The target is bacterial dihydroneopterin aldolase.

Target sequence: MADSVFIEGLVVETVVGVYDWEREVTQSLVIDLEMAWDNRVPGHSDDVADALDYATVSGRVETCLKALRPKLLERGAEVLAGILQQEFGVTWLRLTIRKPGAVPGAKAVGVHIERGAR

Starting minibinder: GRWITVVLLKEPDRIDAIVLGENGFQFRYEYDPDTQRISPMPDNYSPPLDAKVVLSPEQQARLDAGKPVILKVEV

Computed backbone of the complex, before any changes:
Amino acid sequence: MADSVFIEGLVVETVVGVYDWEREVTQSLVIDLEMAWDNRVPGHSDDVADALDYATVSGRVETCLKALRPKLLERGAEVLAGILQQEFGVTWLRLTIRKPGAVPGAKAVGVHIERGAR
Amino acid sequence: GRWITVVLLKEPDRIDAIVLGENGFQFRYEYDPDTQRISPMPDNYSPPLDAKVVLSPEQQARLDAGKPVILKVEV
Repeated sequence: MADSVFIEGLVVETVVGVYDWEREVTQSLVIDLEMAWDNRVPGHSDDVADALDYATVSGRVETCLKALRPKLLERGAEVLAGILQQEFGVTWLRLTIRKPGAVPGAKAVGVHIERGAR
Repeated sequence: GRWITVVLLKEPDRIDAIVLGENGFQFRYEYDPDTQRISPMPDNYSPPLDAKVVLSPEQQARLDAGKPVILKVEV
């Protein structure tokens, strides 16, 4: 089954980066997330209890990154993946974290990861 | 007005101004210490911004020593 739930362009403002000044300001990260989920069950039941609740996932992504204050985008991605697998029962996910404007001349820089099995 | 965070970083041949908007998105500017104004860097996706960034004596000393200066600016 190739069904998934996605979140696209989620903006999270947090402390991120290795430079001394980066530890003293907040910066916005842009998160794209795709999570394997069998949508047929909630599609038939119309019951949110059967769905992967993307509003709750979005909130958890935000609280995770705000508390983590990661130095590296890779660290943020790894911790998020673990939370999604452990707390939401997501068996497979693809996750992108972008840092817009961080490198002159580049629209954004970022990391992609894929975890788990479909 | 609204407040923005500006980070000044001294480079060998210019002073960079990193502007963090209300939503924390980062844009890169150059700081002119003679006019105390910032302008967009070439080849950066920075929107137009005309702002005067005035440093305290302590902030100026910090910048002269090559240390980052973080300040809030009302625009």

All structures and binding effects here are computed, not measured.

Predicted binding by the variant with binder edits threonine 5 to methionine and aspartate 43 to asparagine resembles that of the starting design, which stays as the template. Position 5, on strand 1, only grazes target Val25 either way, and loop position 43 remains at the fringe near target Gly105. Binder Met41 and Tyr45 gain packing against target Pro104 and Gly105, respectively, without evident benefit.

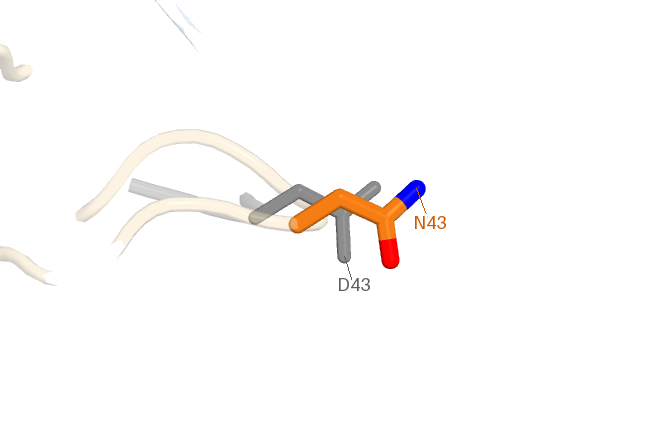
Aspartate 43 to asparagine, old side chain gray and new orange; target residues, blue in close-ups, are too distant to appear here. These views use one predicted model apiece and draw its polar contacts as dashes; a bond that most other predictions lack is treated as absent in the text.

With isoleucine 38 to tyrosine and asparagine 44 to threonine, modelled binding worsens. Neither original residue, on strand 4 and in a loop respectively, keeps a steady contact with the target, and the variant cannot be placed reliably. The contacts don't explain this loss.

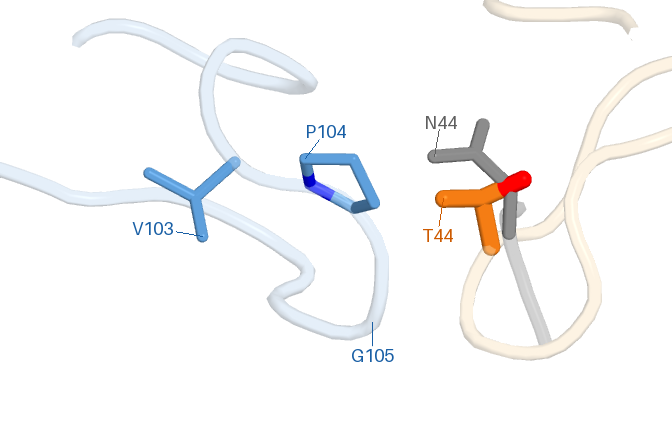
Asparagine 44 to threonine, overlaid on the template's pose beside target Val103, Pro104 and Gly105.

For glycine 24 to glutamine, the computed interface is likely on a par with the template's. This strand 3 position keeps its backbone hydrogen bond to target Ser28, while the new side chain lies against target Glu13 and Gln27 and hydrogen bonds to Thr26. Added polar contacts may only repay the cost of displacing water. Glycine stays.

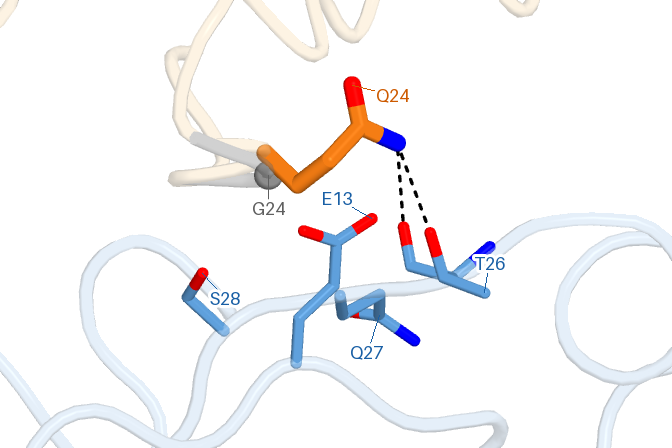
Glycine 24 to glutamine, with target Glu13, Thr26, Gln27 and Ser28.

Predicted engagement by the variant with leucine 9 to serine and glycine 24 to alanine wanes. In the template, Leu9 brushes target Trp21 and Gly24 pairs with target Ser28; the variant has no dependable pose. Since position 24 tolerates glutamine, I suspect the polar serine on strand 1, though the edits aren't separated.

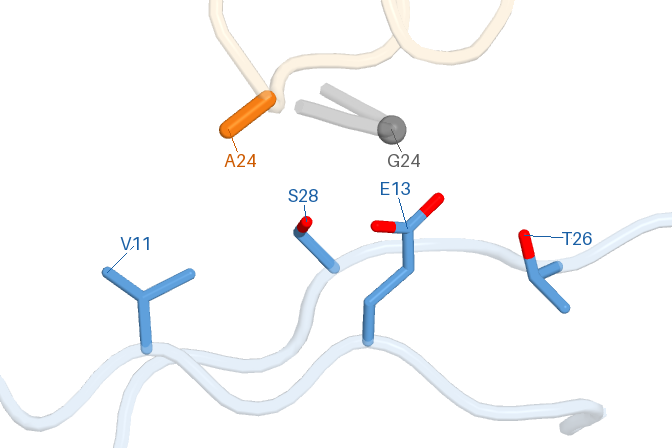
Glycine 24 to alanine, overlaid on the template's pose with target Val11, Glu13, Thr26 and Ser28.

The expected result of asparagine 23 to histidine is essentially no change in binding. Either residue in this binder loop makes a backbone hydrogen bond with target Ser28, which plausibly explains why the swap matters little. The template keeps asparagine.

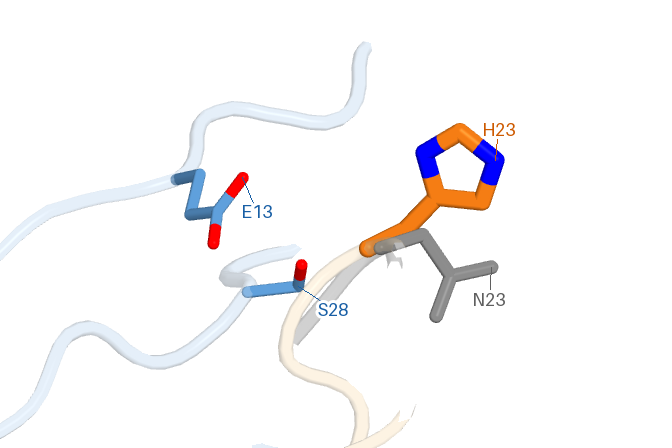
Asparagine 23 to histidine, near target Glu13 and Ser28.

The variant with glutamine 26 to alanine and arginine 28 to tryptophan is predicted to engage the target more strongly than the template does. Both edits sit on strand 3. Binder Ala26 gives up glutamine's hydrogen bond to target Gln27 and now only skims Gln27, Pro100 and Gly101. Binder Arg28 hydrogen bonds to the backbone of target Ala102 and rests on Pro104, whereas Trp28 bonds to the backbone of target Gly101 and covers both Gly101 and Pro104. A flat indole may suit this glycine and proline surface, but the credit belongs to the pair. Both edits enter the template.

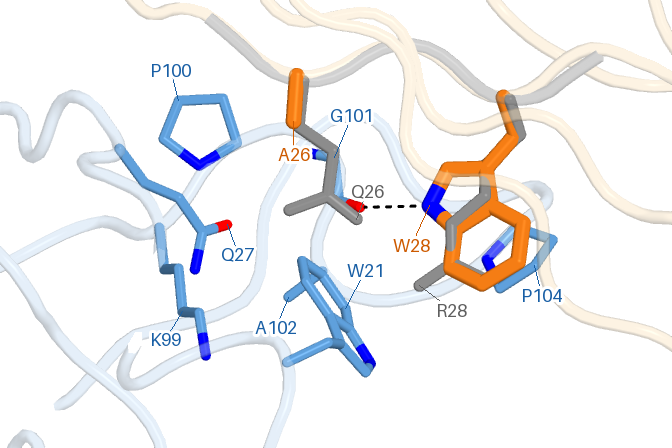
Arginine 28 to tryptophan and glutamine 26 to alanine, with target residues including Gln27, Pro100, Gly101, Ala102 and Pro104.

Modelled binding with isoleucine 18 to tryptophan, tryptophan 28 to threonine and tyrosine 45 to isoleucine trails the template's by a wide margin. These edits disturb binder Ile18 against target Trp21, binder Trp28 against target Gly101 and Pro104, and binder Tyr45 along target Gly105 to Lys107. No credible pose emerges. Crowding at position 18 and loss of the ring at 28 are both plausible causes.

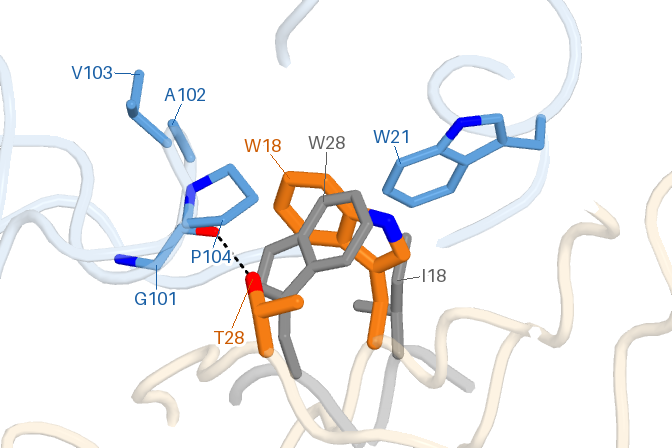
Tryptophan 28 to threonine and isoleucine 18 to tryptophan, with target Trp21 and Gly101 through Pro104.

With leucine 20 to asparagine, alanine 26 to tyrosine and aspartate 43 to leucine, predicted binding worsens sharply. Binder Leu20, on strand 2, normally sits against target Val25, while binder Ala26 and Asp43 make only glancing contacts. The variant's placement is uncertain, but an amide is a poor partner for valine, and tyrosine may not fit at 26.

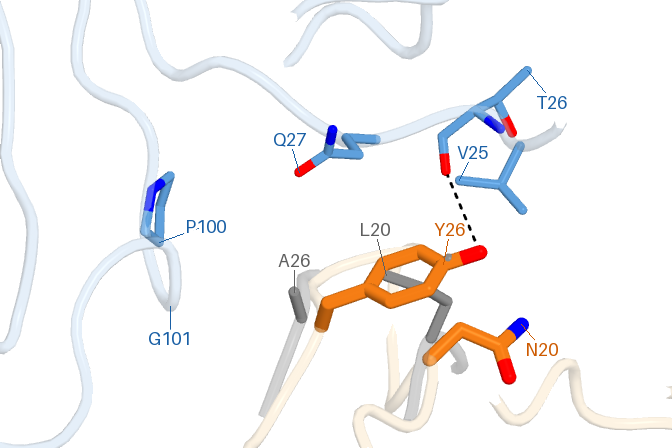
Alanine 26 to tyrosine and leucine 20 to asparagine, with target Val25, Thr26, Gln27, Pro100 and Gly101.

For leucine 20 to isoleucine, the computed interface is likely far better than the template's. Both side chains press against target Val25, so the contacts alone don't account for the gain. Isoleucine branches at its beta carbon and generally favors strands, so it may steady strand 2 or fit the valine more snugly. This edit acts alone, earns the credit and is carried forward.

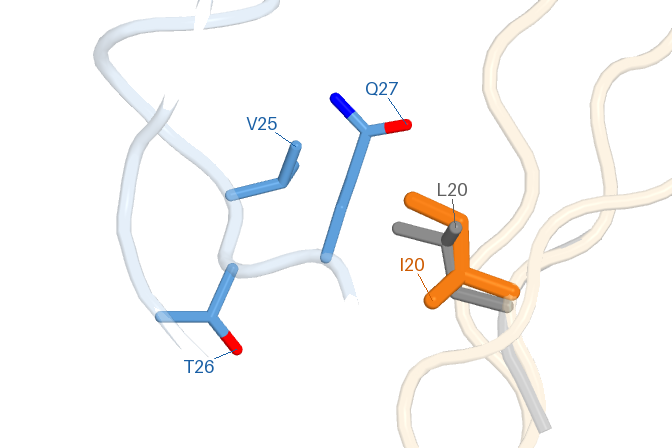
Leucine 20 to isoleucine, beside target Val25, Thr26 and Gln27.

Expected engagement by the variant with leucine 9 to phenylalanine and alanine 26 to glutamate falls steeply. Binder Leu9 lightly touches target Trp21, and binder Ala26 sits just within reach of target Gln27, Pro100 and Gly101. With no trustworthy pose for the variant, I can only suggest that the ring crowds its neighbors or that the carboxylate becomes partly buried without a partner.

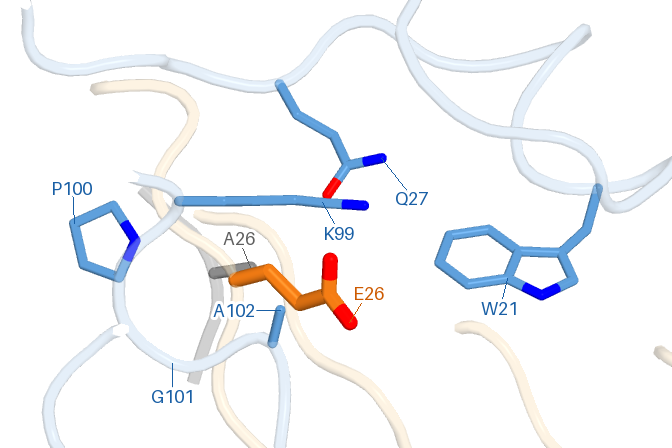
Alanine 26 to glutamate, with target Trp21, Gln27 and Lys99 through Ala102.

The result of phenylalanine 25 to serine is a large loss in predicted binding. From strand 3, binder Phe25 reaches a mostly nonpolar patch formed by target Val11, Ser28, Val30 and Pro100. Serine is presumably too small and polar to cover it, and this edit alone leaves the binder without a reliable pose.

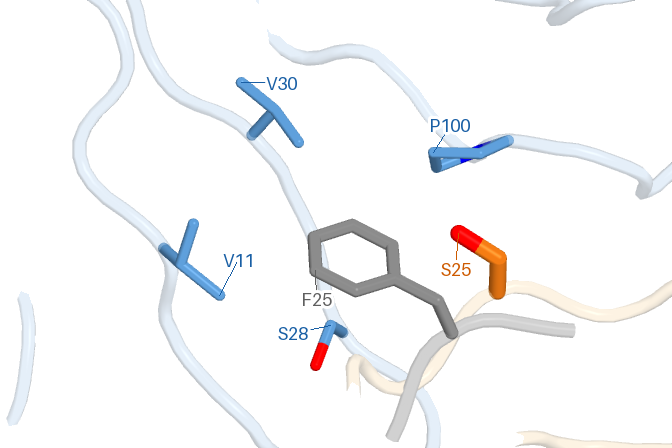
Phenylalanine 25 to serine, with target Val11, Ser28, Val30 and Pro100.

The variant with methionine 41 to serine, asparagine 44 to serine and tyrosine 45 to aspartate is modelled to bind more strongly than the template. Yet this binder loop loses contacts. Positions 41 and 44 no longer graze the target around Pro104, and Asp45 only brushes target Lys107, where tyrosine lies against both Ala106 and Lys107. Attraction between aspartate and lysine, or a more relaxed loop, could contribute, though neither is established. All three edits join the template.

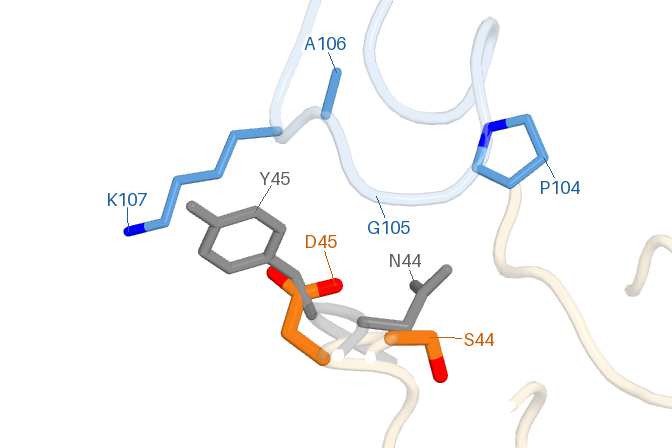
Tyrosine 45 to aspartate and asparagine 44 to serine, with target Pro104 through Lys107.

Computed binding with phenylalanine 25 to asparagine and tryptophan 28 to isoleucine lags far behind the template's. Strand 3 loses the ring on the patch around target Val11 and Val30, along with the indole at target Gly101 and Pro104, and no convincing complex results. This fits the serine result at position 25, although the edit at 28 may add to the damage.

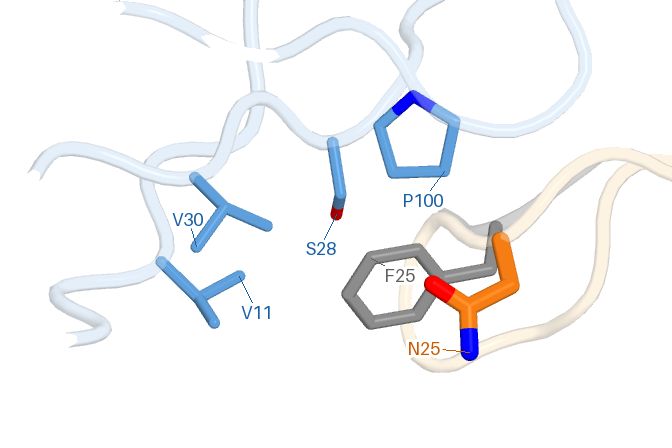
Phenylalanine 25 to asparagine, overlaid on the template's pose with target Val11, Ser28, Val30 and Pro100.

With phenylalanine 25 to tyrosine and aspartate 45 to glutamate, predicted binding worsens. Binder Tyr25 still meets target Val11, Ser28, Val30 and Pro100, while binder Glu45 loses the faint contact with target Lys107. A hydroxyl may be costly in that nonpolar patch, but either edit could be responsible.

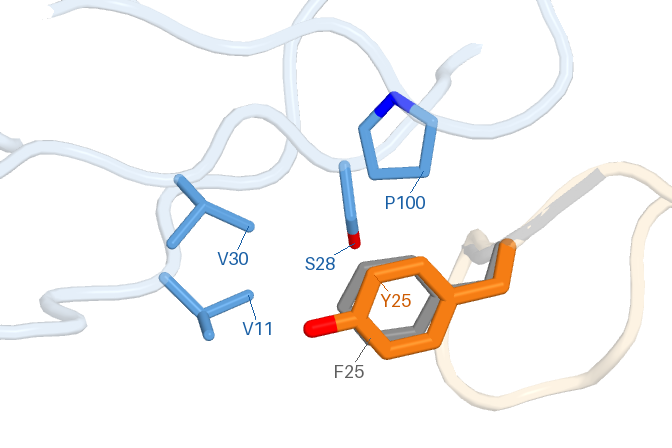
Phenylalanine 25 to tyrosine, among target Val11, Ser28, Val30 and Pro100.

For tryptophan 28 to tyrosine with proline 68 to tryptophan, the modelled interface is likely worse than the template's. Binder Tyr28 lies over target Gly101 and Pro104, but its hydrogen bond goes to the backbone of Ala102 instead of Gly101. In a binder loop, Trp68 keeps proline's contact with target Trp21 and adds Glu24. The contacts offer no clear reason for the loss; perhaps the loop benefits from proline's rigidity, or indole fits better at 28.

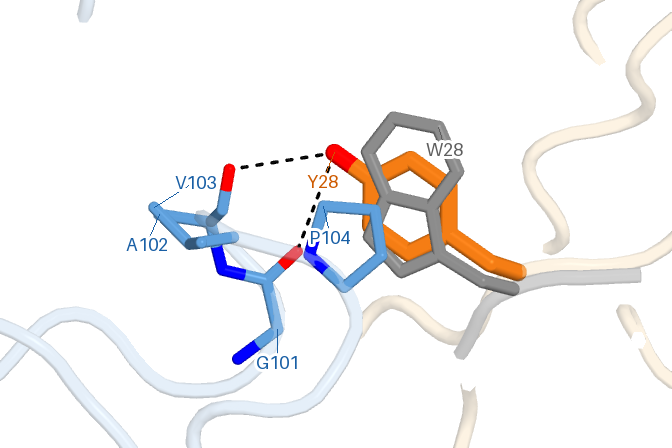
Tryptophan 28 to tyrosine, with target Gly101 through Pro104.

Predicted engagement by the variant with threonine 5 to leucine and valine 7 to phenylalanine drops greatly. Binder position 7 loses its packing against target Trp21, and position 5 its light touch on target Val25. Instead, binder Ile4 meets target Val25, and binder Val6 and Leu8 meet target Trp21. Neighboring side chains in a strand point opposite ways, so this suggests that strand 1 has shifted or presents its other face, possibly to accommodate the added bulk.

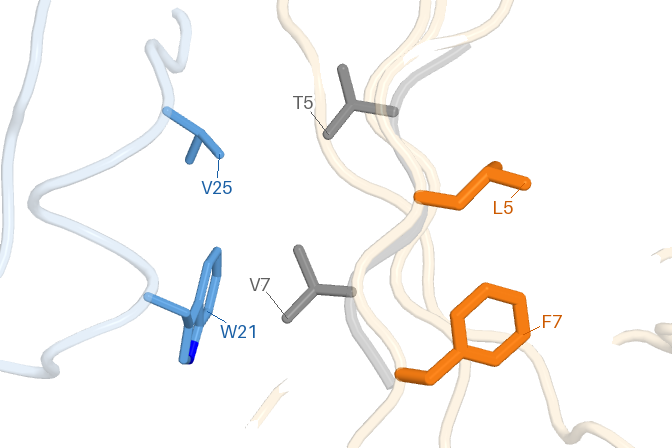
Valine 7 to phenylalanine and threonine 5 to leucine, with target Trp21 and Val25.

The result of isoleucine 20 to threonine, glutamate 22 to aspartate and aspartate 43 to glutamate is a large loss in expected binding. Binder loop residues Glu22 and Asp43 only skim target Glu13 and Gly105, respectively, whereas binder Ile20 rests against target Val25. The variant's pose is unresolved. Threonine keeps beta branching but adds polarity, so lost hydrophobic packing is my leading guess. The template is unchanged.

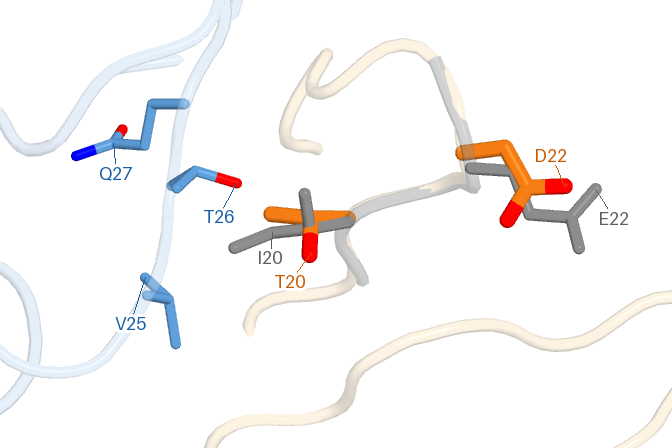
Isoleucine 20 to threonine and glutamate 22 to aspartate, with target Val25, Thr26 and Gln27.

The best design overall carries leucine 20 to isoleucine, glutamine 26 to alanine, arginine 28 to tryptophan, methionine 41 to serine, asparagine 44 to serine and tyrosine 45 to aspartate. It is predicted to bind far better than the start, with a confidently modelled interface.

Final sequence: GRWITVVLLKEPDRIDAIVIGENGFAFWYEYDPDTQRISPSPDSDSPPLDAKVVLSPEQQARLDAGKPVILKVEV

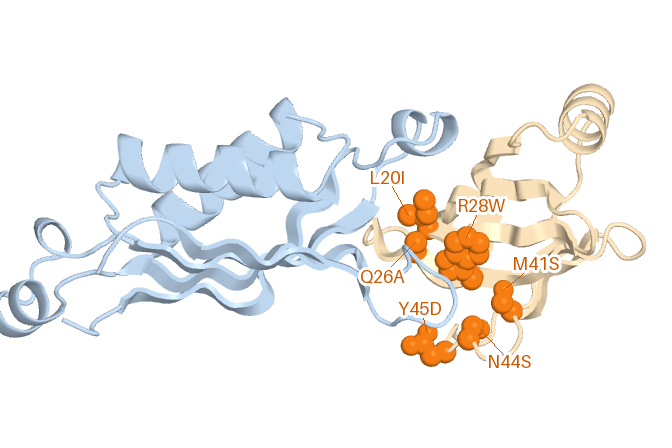
The whole final complex, target pale blue and binder pale orange, with side chains that differ from the start as orange spheres.

The predictions favor a binder that pairs its backbone with target Ser28 through positions 23 and 24, then surrounds that pairing with well-fitted nonpolar side chains. Binder Phe25 covers target Val11, Ser28, Val30 and Pro100. Binder Val7, Leu9, Ile18, Pro68 and Ile70 gather around target Trp21, and Ile70 also reaches target Glu24 and Val25. Against that valine, isoleucine is strongly preferred to leucine at binder position 20. Binder Trp28, favored together with a small Ala26, offers a ring to target Pro104 and a hydrogen bond to Gly101. Small polar residues at binder positions 41, 44 and 45 are favored as a set.

The predictions argue most directly against a small polar residue at binder position 25. From combined edits, and so less certainly, they also discourage polarity at 20, large residues at 26, replacing Trp28, and bulky aromatics around target Trp21. Extra contacts alone are a poor guide: glutamine at binder position 24 adds them for no predicted gain, while the favored edits at 41, 44 and 45 shed them.